Engineer: A phenylalanine in a target loop stands out at this site, touched by both the first helix and the tail of a 65-residue minibinder. The target is a LuxR C-terminal-related transcriptional regulator from Klebsiella, possibly a single domain of it.

Target sequence: MKLYIITDNNFLYAGFANMFHGTLYKVHRISVNEVNEVNNTLISVGTFIIVDGINHAITSNGYRSLNYQNIPVFFYLNANRCFFSHLSGINILDASATTESLQNRLVNIFSEYQLNYANRVFFTKKEIHILHLFLSGMTSLKISQNITVNHRTVGGHLRHILEKTGIKNSAHIPILKNILIYHLAHYD

Starting binder: MSDDERDERKNRRVNREMKAELLALLAEFKRAMAATSDRAEMERIHLQNNKDAKRIRDEKNALLN

A model of the two together, with the target as the first chain:
């Protein structure tokens, strides 16, 4: 059983190695610049991946090789204020949690991943298109002009995206931008 | 009904079925882990559970799109 942590932070790596000490999981560190090697050599039935989102920016291009549909991937980031909801299909480890709380959660990490994967949200093609434009920095008005639809219709699609993700309002979407772009990379 | 709505409905159904199978697998995993204290047997049960869960995900994902 293997756990890979993608980080250049030695203290974070040591913290996770200590959390899993004496378990069935052996913890390995992958440098951020080596992340593309994960798909080619490291995929096995017992592999989990933790991505350090505290010390490194999560980018869709930097982590495209991580196909989370085939590999359990968990994002380690400070998301408690923005990701309290059932953002299903995206696994978050809250970095502000206590060591004890993380250890208790990690005992069931595999079961949690599987259930969250089954609860992942699905966006319509229109929702995907609008979300991409919104994440690129366009206002809902600019989006309506770009795709030639009524501004109220764009607002309706954004509201459906908020309902599906559990995000409280559209102002919170940019906080999760890089994770949402990573998630959308698996839609064509 | 639009093609997008039809696809979303199908995907929700497939995910409900996947969740039911994964819950059943989890219940079996918990029983097997509770029935042993042997570390080698616990590792075997864990690896088999991971393999079965991946099979379930792969089978259900083939029904999407």
């Amino acid at each position: 059983m293997k756990l890979y942590i993608i980080t250049d932070n030695n203290f974070l790596y040591a913290g996770f190695a200590n959390m899993f000490h004496g378990t069935l999981y052996k913890v390995h560190r992958i440098s951020v610049n080596e992340v593309n090697e994960v798909n080619n050599t490291l995929i096995s039935v017992g592999t989990f991946i933790i991505v350090d989102g505290i010390n490194h920016a999560i980018t869709s291009n930097g982590y495209r090789s991580l196909n989370y549909q085939n590999i359990p991937v968990f994002f380690y980031l400070n998301a408690n204020r923005c990701f309290f909801s059932h953002l299903s299909g995206i696994n978050i480890l809250d970095a502000s949690a206590t060591t004890e709380s993380l250890q208790n959660r990690l005992v069931n990490i595999f079961s949690e991943y599987q259930l969250n994967y089954a609860n992942r949200v699905f966006f319509t093609k229109k929702e995907i298109h609008i979300l991409h434009l919104f994440l690129s920095g366009m206002t809902s008005l600019k989006i309506s002009q770009n795709i030639t639809v009524n501004h109220r219709t764009v607002g309706g699609h954004l509201r459906h995206i908020l309902e599906k993700t559990g995000i409280k309002n559209s102002a919170h979407i940019p906080i999760l931008k890089n994770i949402l772009i990573y998630h959308l990379a698996h839609y064509d | 009904m639009s093609d997008d709505e039809r696809d979303e409905r199908k995907n929700r159904r497939v995910n409900r079925e996947m969740k039911a199978e994964l819950l059943a697998l989890l219940a079996e995993f918990k029983r097997a882990m509770a029935a042993t204290s042997d570390r080698a047997e616990m590792e075997r049960i864990h690896l088999q559970n991971n393999k079965d869960a991946k099979r379930i995900r792969d089978e259900k994902n083939a029904l999407l799109n």

How do they fit together?

Analyst: That phenylalanine is F122. The binder's first helix runs along target residues S111 to T124, while its second covers M1, L24, V45, F110 and Y117. All structures and outcomes here are computed, and nothing is measured in an assay. Each variant is compared with the reference, the best design so far.

Engineer: What does N50F do in the second helix?

Analyst: N50F leaves computed binding about the same. The asparagine rests against target V45 and F110, whereas the ring keeps V45 and trades F110 for G46, F48 and P72. Elsewhere, binder K51 gains target V45, but binder D4 and N15 lose some packing. Gains and losses may cancel, and the start remains the reference.

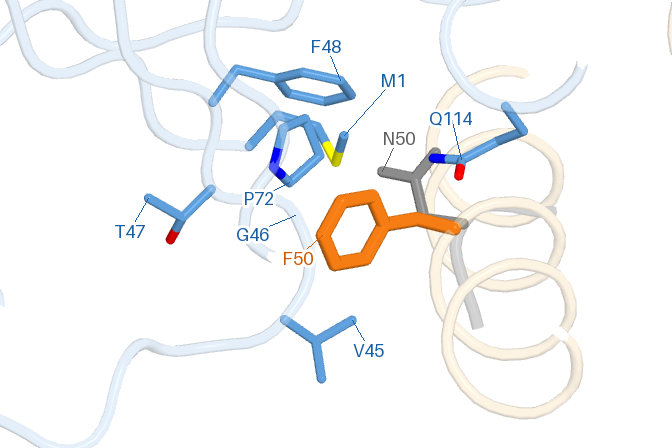
N50F is shown with the old side chain in gray, the new in orange, and target residues including V45, F48 and P72 in blue. Throughout, dashed lines are the polar contacts of just the one model drawn; the description keeps to bonds found in a majority of the models.

Engineer: And K54R, a turn further along?

Analyst: K54R is level by the score. The lysine only grazes target N70, and arginine finds no lasting partner, so there seems little for the charge to do here.

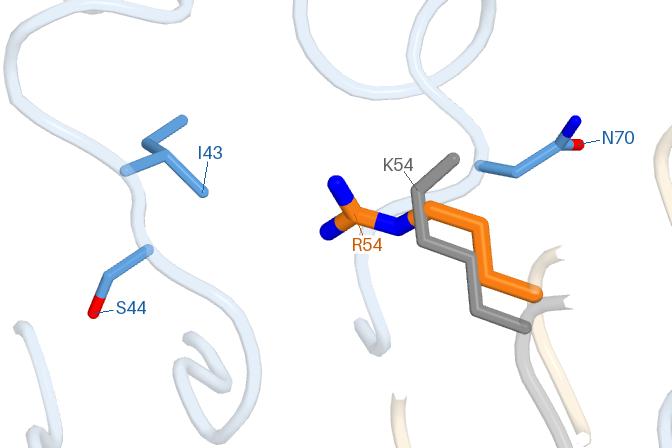
K54R is shown with target I43, S44 and N70.

Engineer: What about removing that charge with K54Q?

Analyst: Predicted binding holds steady with K54Q too. Glutamine gives up the faint touch on target N70 and settles on nothing else, which suggests the charge is dispensable. Neither mutation is kept.

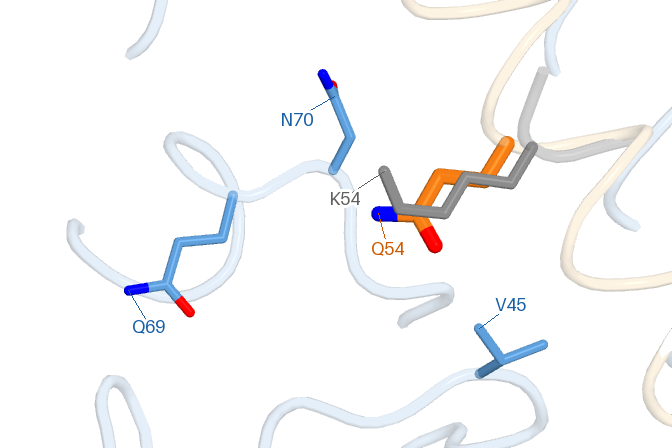
K54Q appears alongside target V45, Q69 and N70.

Engineer: How does N15F fare in the first helix?

Analyst: N15F is an equivalent predicted binder and is not retained. The asparagine hydrogen bonds to target R120 and the A118 backbone, and lies against A118 and F122. Phenylalanine cannot make those bonds, but packs against R120 and F122. Binder R12 also reaches F122, while the salt bridge from binder E8 to target K164 disappears. New packing may offset the lost polar contacts.

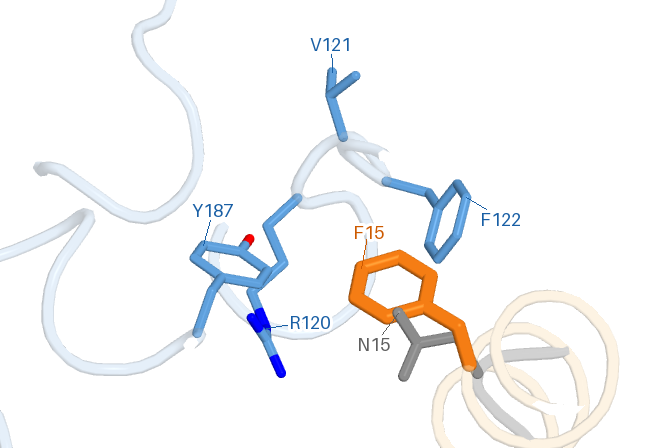
N15F is shown near target R120, V121 and F122, with the old binder laid onto the new pose.

Engineer: What happens with D4Y+R39V, a mutation in each helix?

Analyst: Computed binding goes down with D4Y+R39V. In the reference, binder D4 touches target T124, and binder R39 lies on target L24 while hydrogen bonding to the G22 and T23 backbone. Valine's side chain cannot donate such bonds. However, the variant cannot be placed reliably, so its contacts are unknown, and neither mutation can take the blame alone.

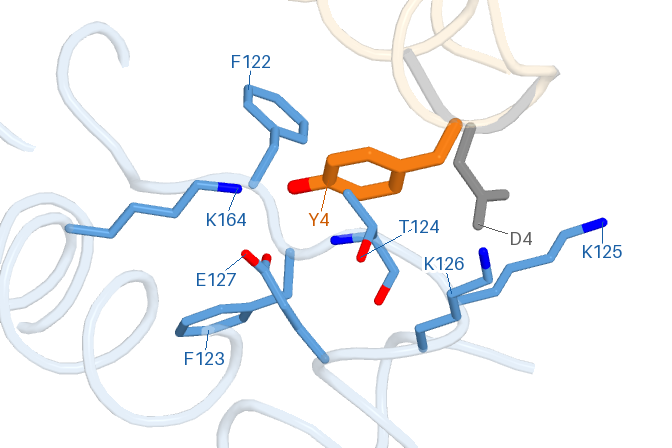
D4Y is shown near target T124, K125 and K126, with the variant laid onto the earlier design's pose.

Engineer: What does a charge do in the first helix, with L23R?

Analyst: L23R makes no real difference by the score. The leucine sits against target L115, which arginine only brushes. That packing appears to be expendable, and the reference stays.

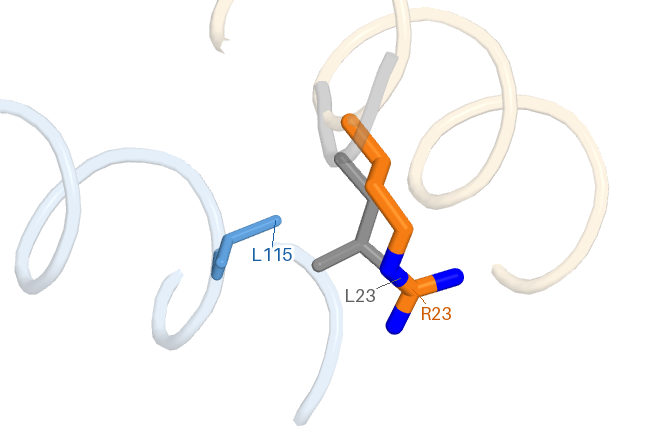
L23R is drawn with target L115.

Engineer: And the hydrophobic pair L23F+K54L?

Analyst: With L23F+K54L, the modelled interface rates about the same. Binder F23 hardly reaches target L115, while L54 exchanges the light touch on target N70 for packing against F110. Binder N49 leaves F110 and hydrogen bonds to target S111. Contacts shift without a net benefit, so the pair is dropped.

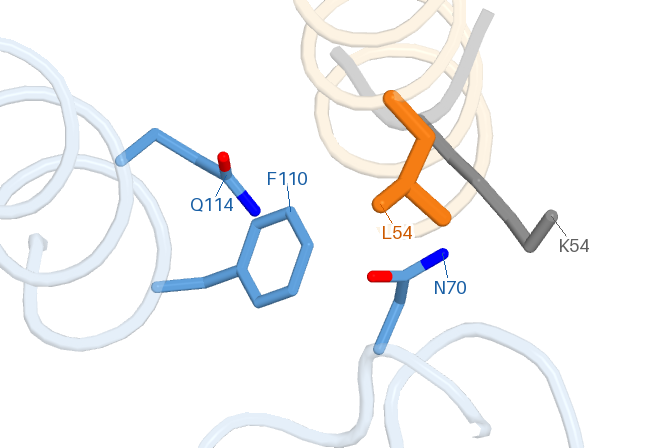
K54L is shown with target N70, F110 and Q114.

Engineer: What about N49Y, midway along the second helix?

Analyst: N49Y is superior by the score and becomes the reference. The asparagine touches target F110, whereas tyrosine lies against S111 and Q114. Its broad ring plausibly covers this helical surface more fully. That seems to outweigh the hydrogen bonds lost between binder N15 and target R120, and between binder R39 and the target G22 backbone.

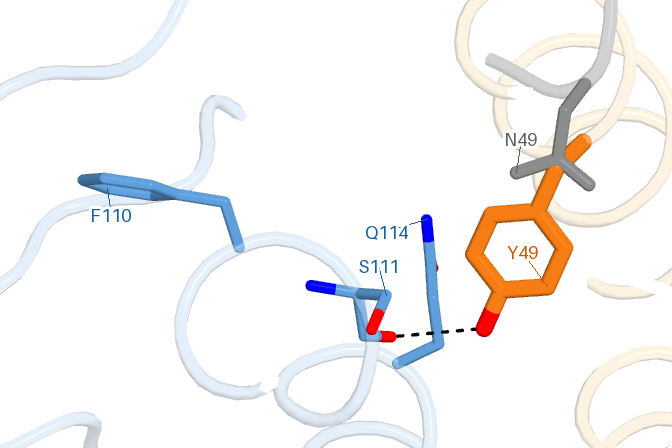
N49Y appears with target F110, S111 and Q114.

Engineer: With Y49 in place, what does K30Y do?

Analyst: K30Y sends computed binding sharply down. This first-helix lysine has no persistent target contact in the reference, and the tyrosine variant has no trustworthy placement. The contacts do not explain so large a drop.

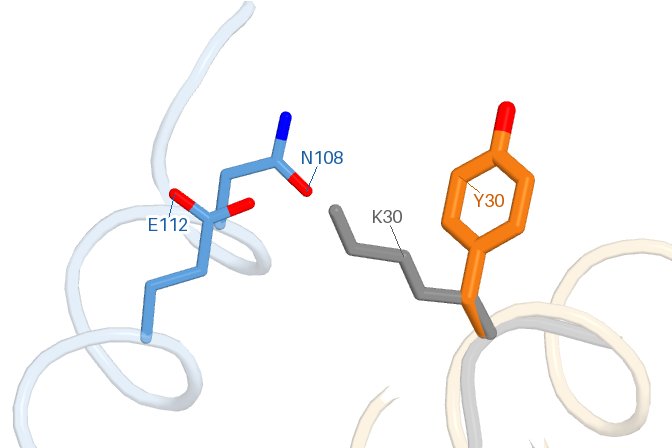
K30Y is shown near target N108 and E112, with the variant laid onto the earlier design's pose.

Engineer: And L23P?

Analyst: L23P is a far poorer predicted binder. The binder adopts a different pose, in which proline skims target A118 in place of leucine's packing on L115. Arginine and phenylalanine are tolerated here with little L115 contact, so the likelier cause is the backbone. Proline lacks the amide hydrogen that a helix needs and tends to kink it.

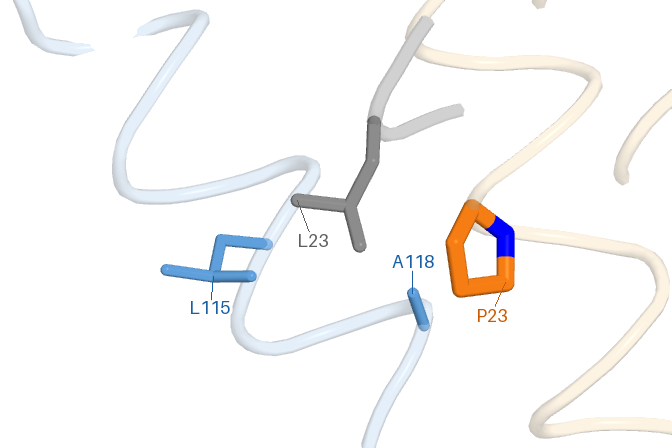
L23P is drawn with target L115 and A118.

Engineer: How does K51R+N61D do in the second helix?

Analyst: The modelled interface improves with K51R+N61D, and both mutations join the reference. Binder position 51 touches target V45 as either lysine or arginine. Aspartate at 61 preserves asparagine's packing and hydrogen bond with target Y117, and turns the hydrogen bond with target R120 into a salt bridge. That charge pairing is a plausible explanation, though no variant separates the mutations.

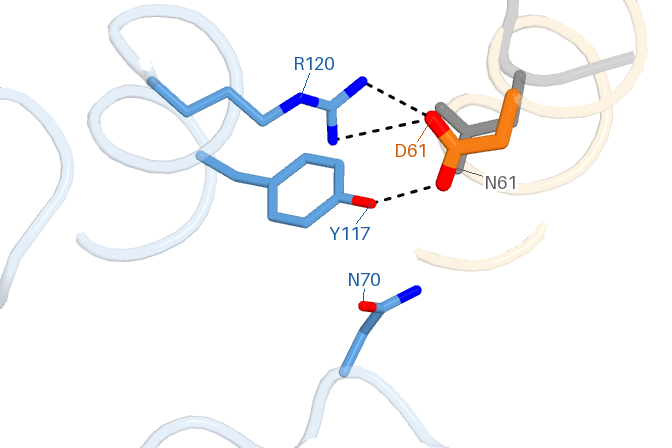
N61D is shown with target N70, Y117 and R120.

Engineer: What about lengthening an amide with N15Q?

Analyst: N15Q is inferior by the score. Glutamine still bonds to the backbone of target A118 and R120 and touches F122, but loses the A118 packing and the bond to the R120 side chain. Binder K19, M42 and E43 lose contacts too. Since phenylalanine is tolerated here in the starting design, these wider shifts may matter more than size or the missing bond.

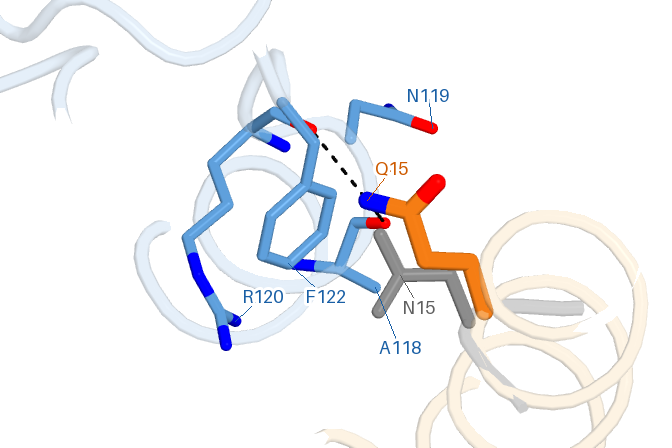
N15Q appears among target A118, N119, R120 and F122.

Engineer: And K19V, a turn away?

Analyst: The modelled interface deteriorates with K19V. Lysine lies across target A118 and hydrogen bonds to N119, while the short valine scarcely reaches L115 and A118. Further along, binder L26 and F29 lose packing, and a salt bridge that binder K30 makes with target E112 in this reference breaks. Valine's limited reach and weak helix preference may loosen the whole stretch.

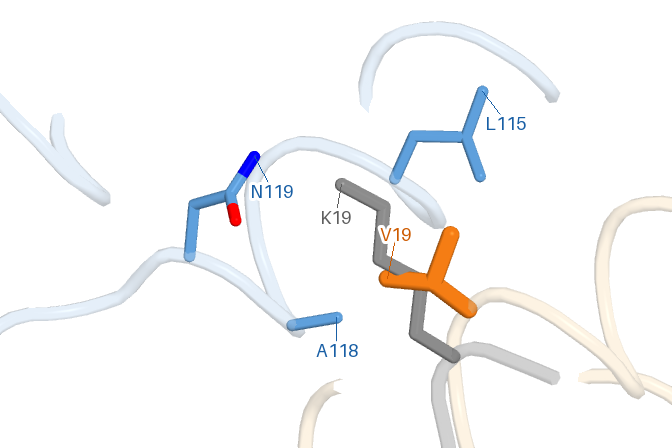
K19V is shown with target L115, A118 and N119.

Engineer: What does D4N do near the binder's amino terminus?

Analyst: D4N gives a poorer predicted binder. Both side chains touch target T124, and the only contact lost is a distant one, binder L26 with target L115. The negative charge may suit the nearby target lysines K125 and K126, but the contacts do not establish that.

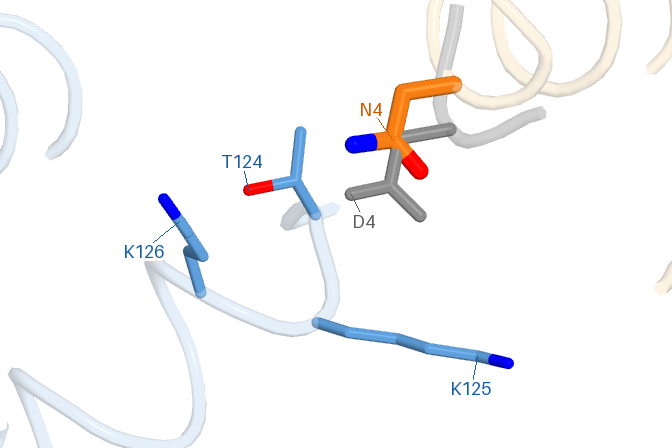
D4N is drawn beside target T124, K125 and K126.

Engineer: What about the neighbours H46T+L47V in the second helix?

Analyst: For H46T+L47V, computed binding goes down. The histidine fits against target M1, Y25 and F110 and hydrogen bonds to Y25, whereas threonine retains only M1. Valine gives up leucine's contact with M1 and just grazes target V45. Smaller, beta-branched side chains probably underfill this patch, though their separate effects are unknown.

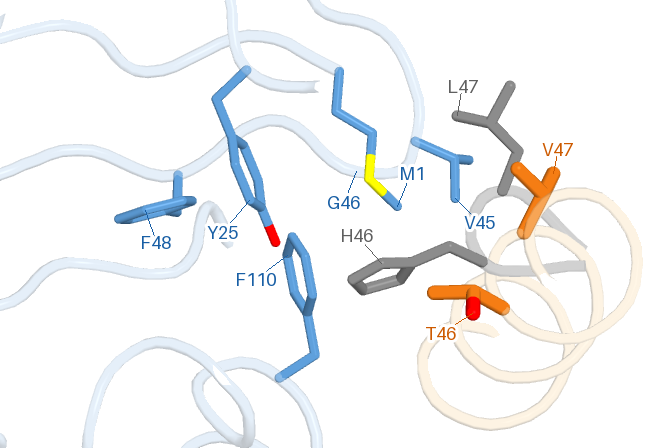
H46T+L47V is shown with target residues including M1, Y25, V45 and F110.

Engineer: And A53G, in the same helix?

Analyst: Computed binding goes up with A53G, which is carried forward. Alanine's methyl group presses on target Q114, and glycine hardly touches it. Yet Q114 now hydrogen bonds to the binder backbone at Y49 and K54, and binder N50 gains a bond to target Y113. Glycine usually costs helix stability, but here removing the methyl may give Q114 room to approach the backbone.

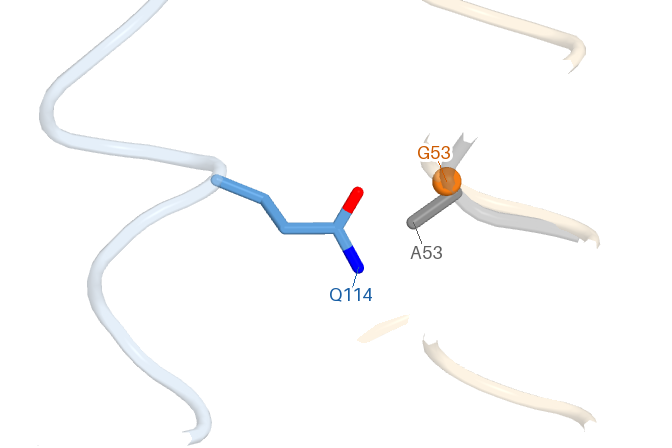
A53G appears with target Q114.

Engineer: On that reference, what does N15Q+N50M do?

Analyst: N15Q+N50M roughly ties by the score and is not kept. Glutamine holds target A118 and F122 and bonds to the R120 backbone instead of its side chain. Methionine exchanges asparagine's bonds to target Y113 and the V45 backbone for packing against G46, F48, P72 and Y113, while binder H46 loses target F110. Methionine might offset a cost of N15Q, but the reference has changed since that mutation appeared alone.

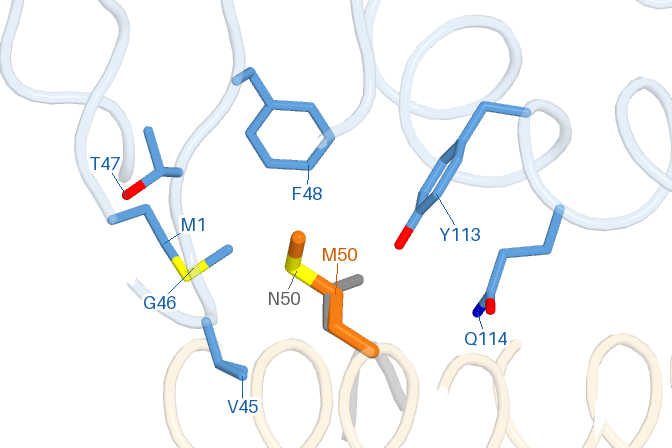
N50M is shown with target residues including V45, G46, F48 and Y113.

Engineer: And K19I+R51Q?

Analyst: Predicted binding is essentially unchanged by K19I+R51Q, so the reference stands. Isoleucine loses the bond to target N119 but, unlike valine, stays against A118. Glutamine touches target V45 as arginine does. This hints that packing matters more than charge at both positions, although the paired mutations could mask each other.

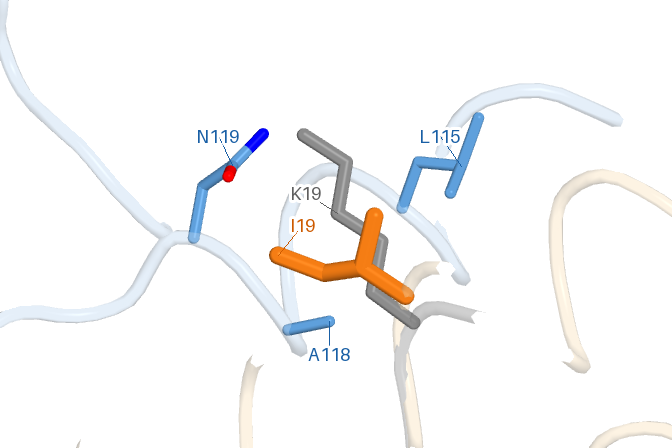
K19I is drawn with target L115, A118 and N119.

Engineer: Which design comes out best overall?

Analyst: The one carrying N49Y+K51R+A53G+N61D. It is a far better predicted binder than the start, and its interface is modelled with confidence.

Final binder: MSDDERDERKNRRVNREMKAELLALLAEFKRAMAATSDRAEMERIHLQYNRDGKRIRDEKDALLN

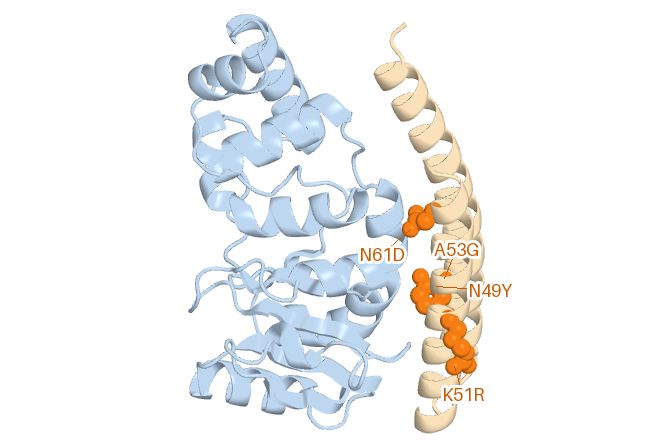
The whole final complex shows the target in pale blue and the binder in pale orange, with side chains that differ from the start as orange spheres.

Engineer: So what does this target want from a binder?

Analyst: On the binder's second helix, the predictions favor tyrosine at 49 against target S111 and Q114, and glycine at 53, apparently to leave Q114 room. Aspartate at 61 pairs with target R120, though its benefit is seen only together with arginine at 51. Histidine at 46 and leucine at 47 cover the target patch around M1, Y25 and F110.

On the first helix, they favor an acid at 4 near target T124 and a side chain at 19 long enough to lie on target A118. The best design also keeps binder E8 paired with target K164, and binder N11, N15 and L64 around target F122. Binder positions 23, 50 and 54 accept varied chemistry.

The predictions argue most strongly against proline at 23 and tyrosine at 30. They also disfavor valine at 19, asparagine at 4, glutamine at 15 as a lone change, shrinking 46 and 47 together, and D4Y+R39V.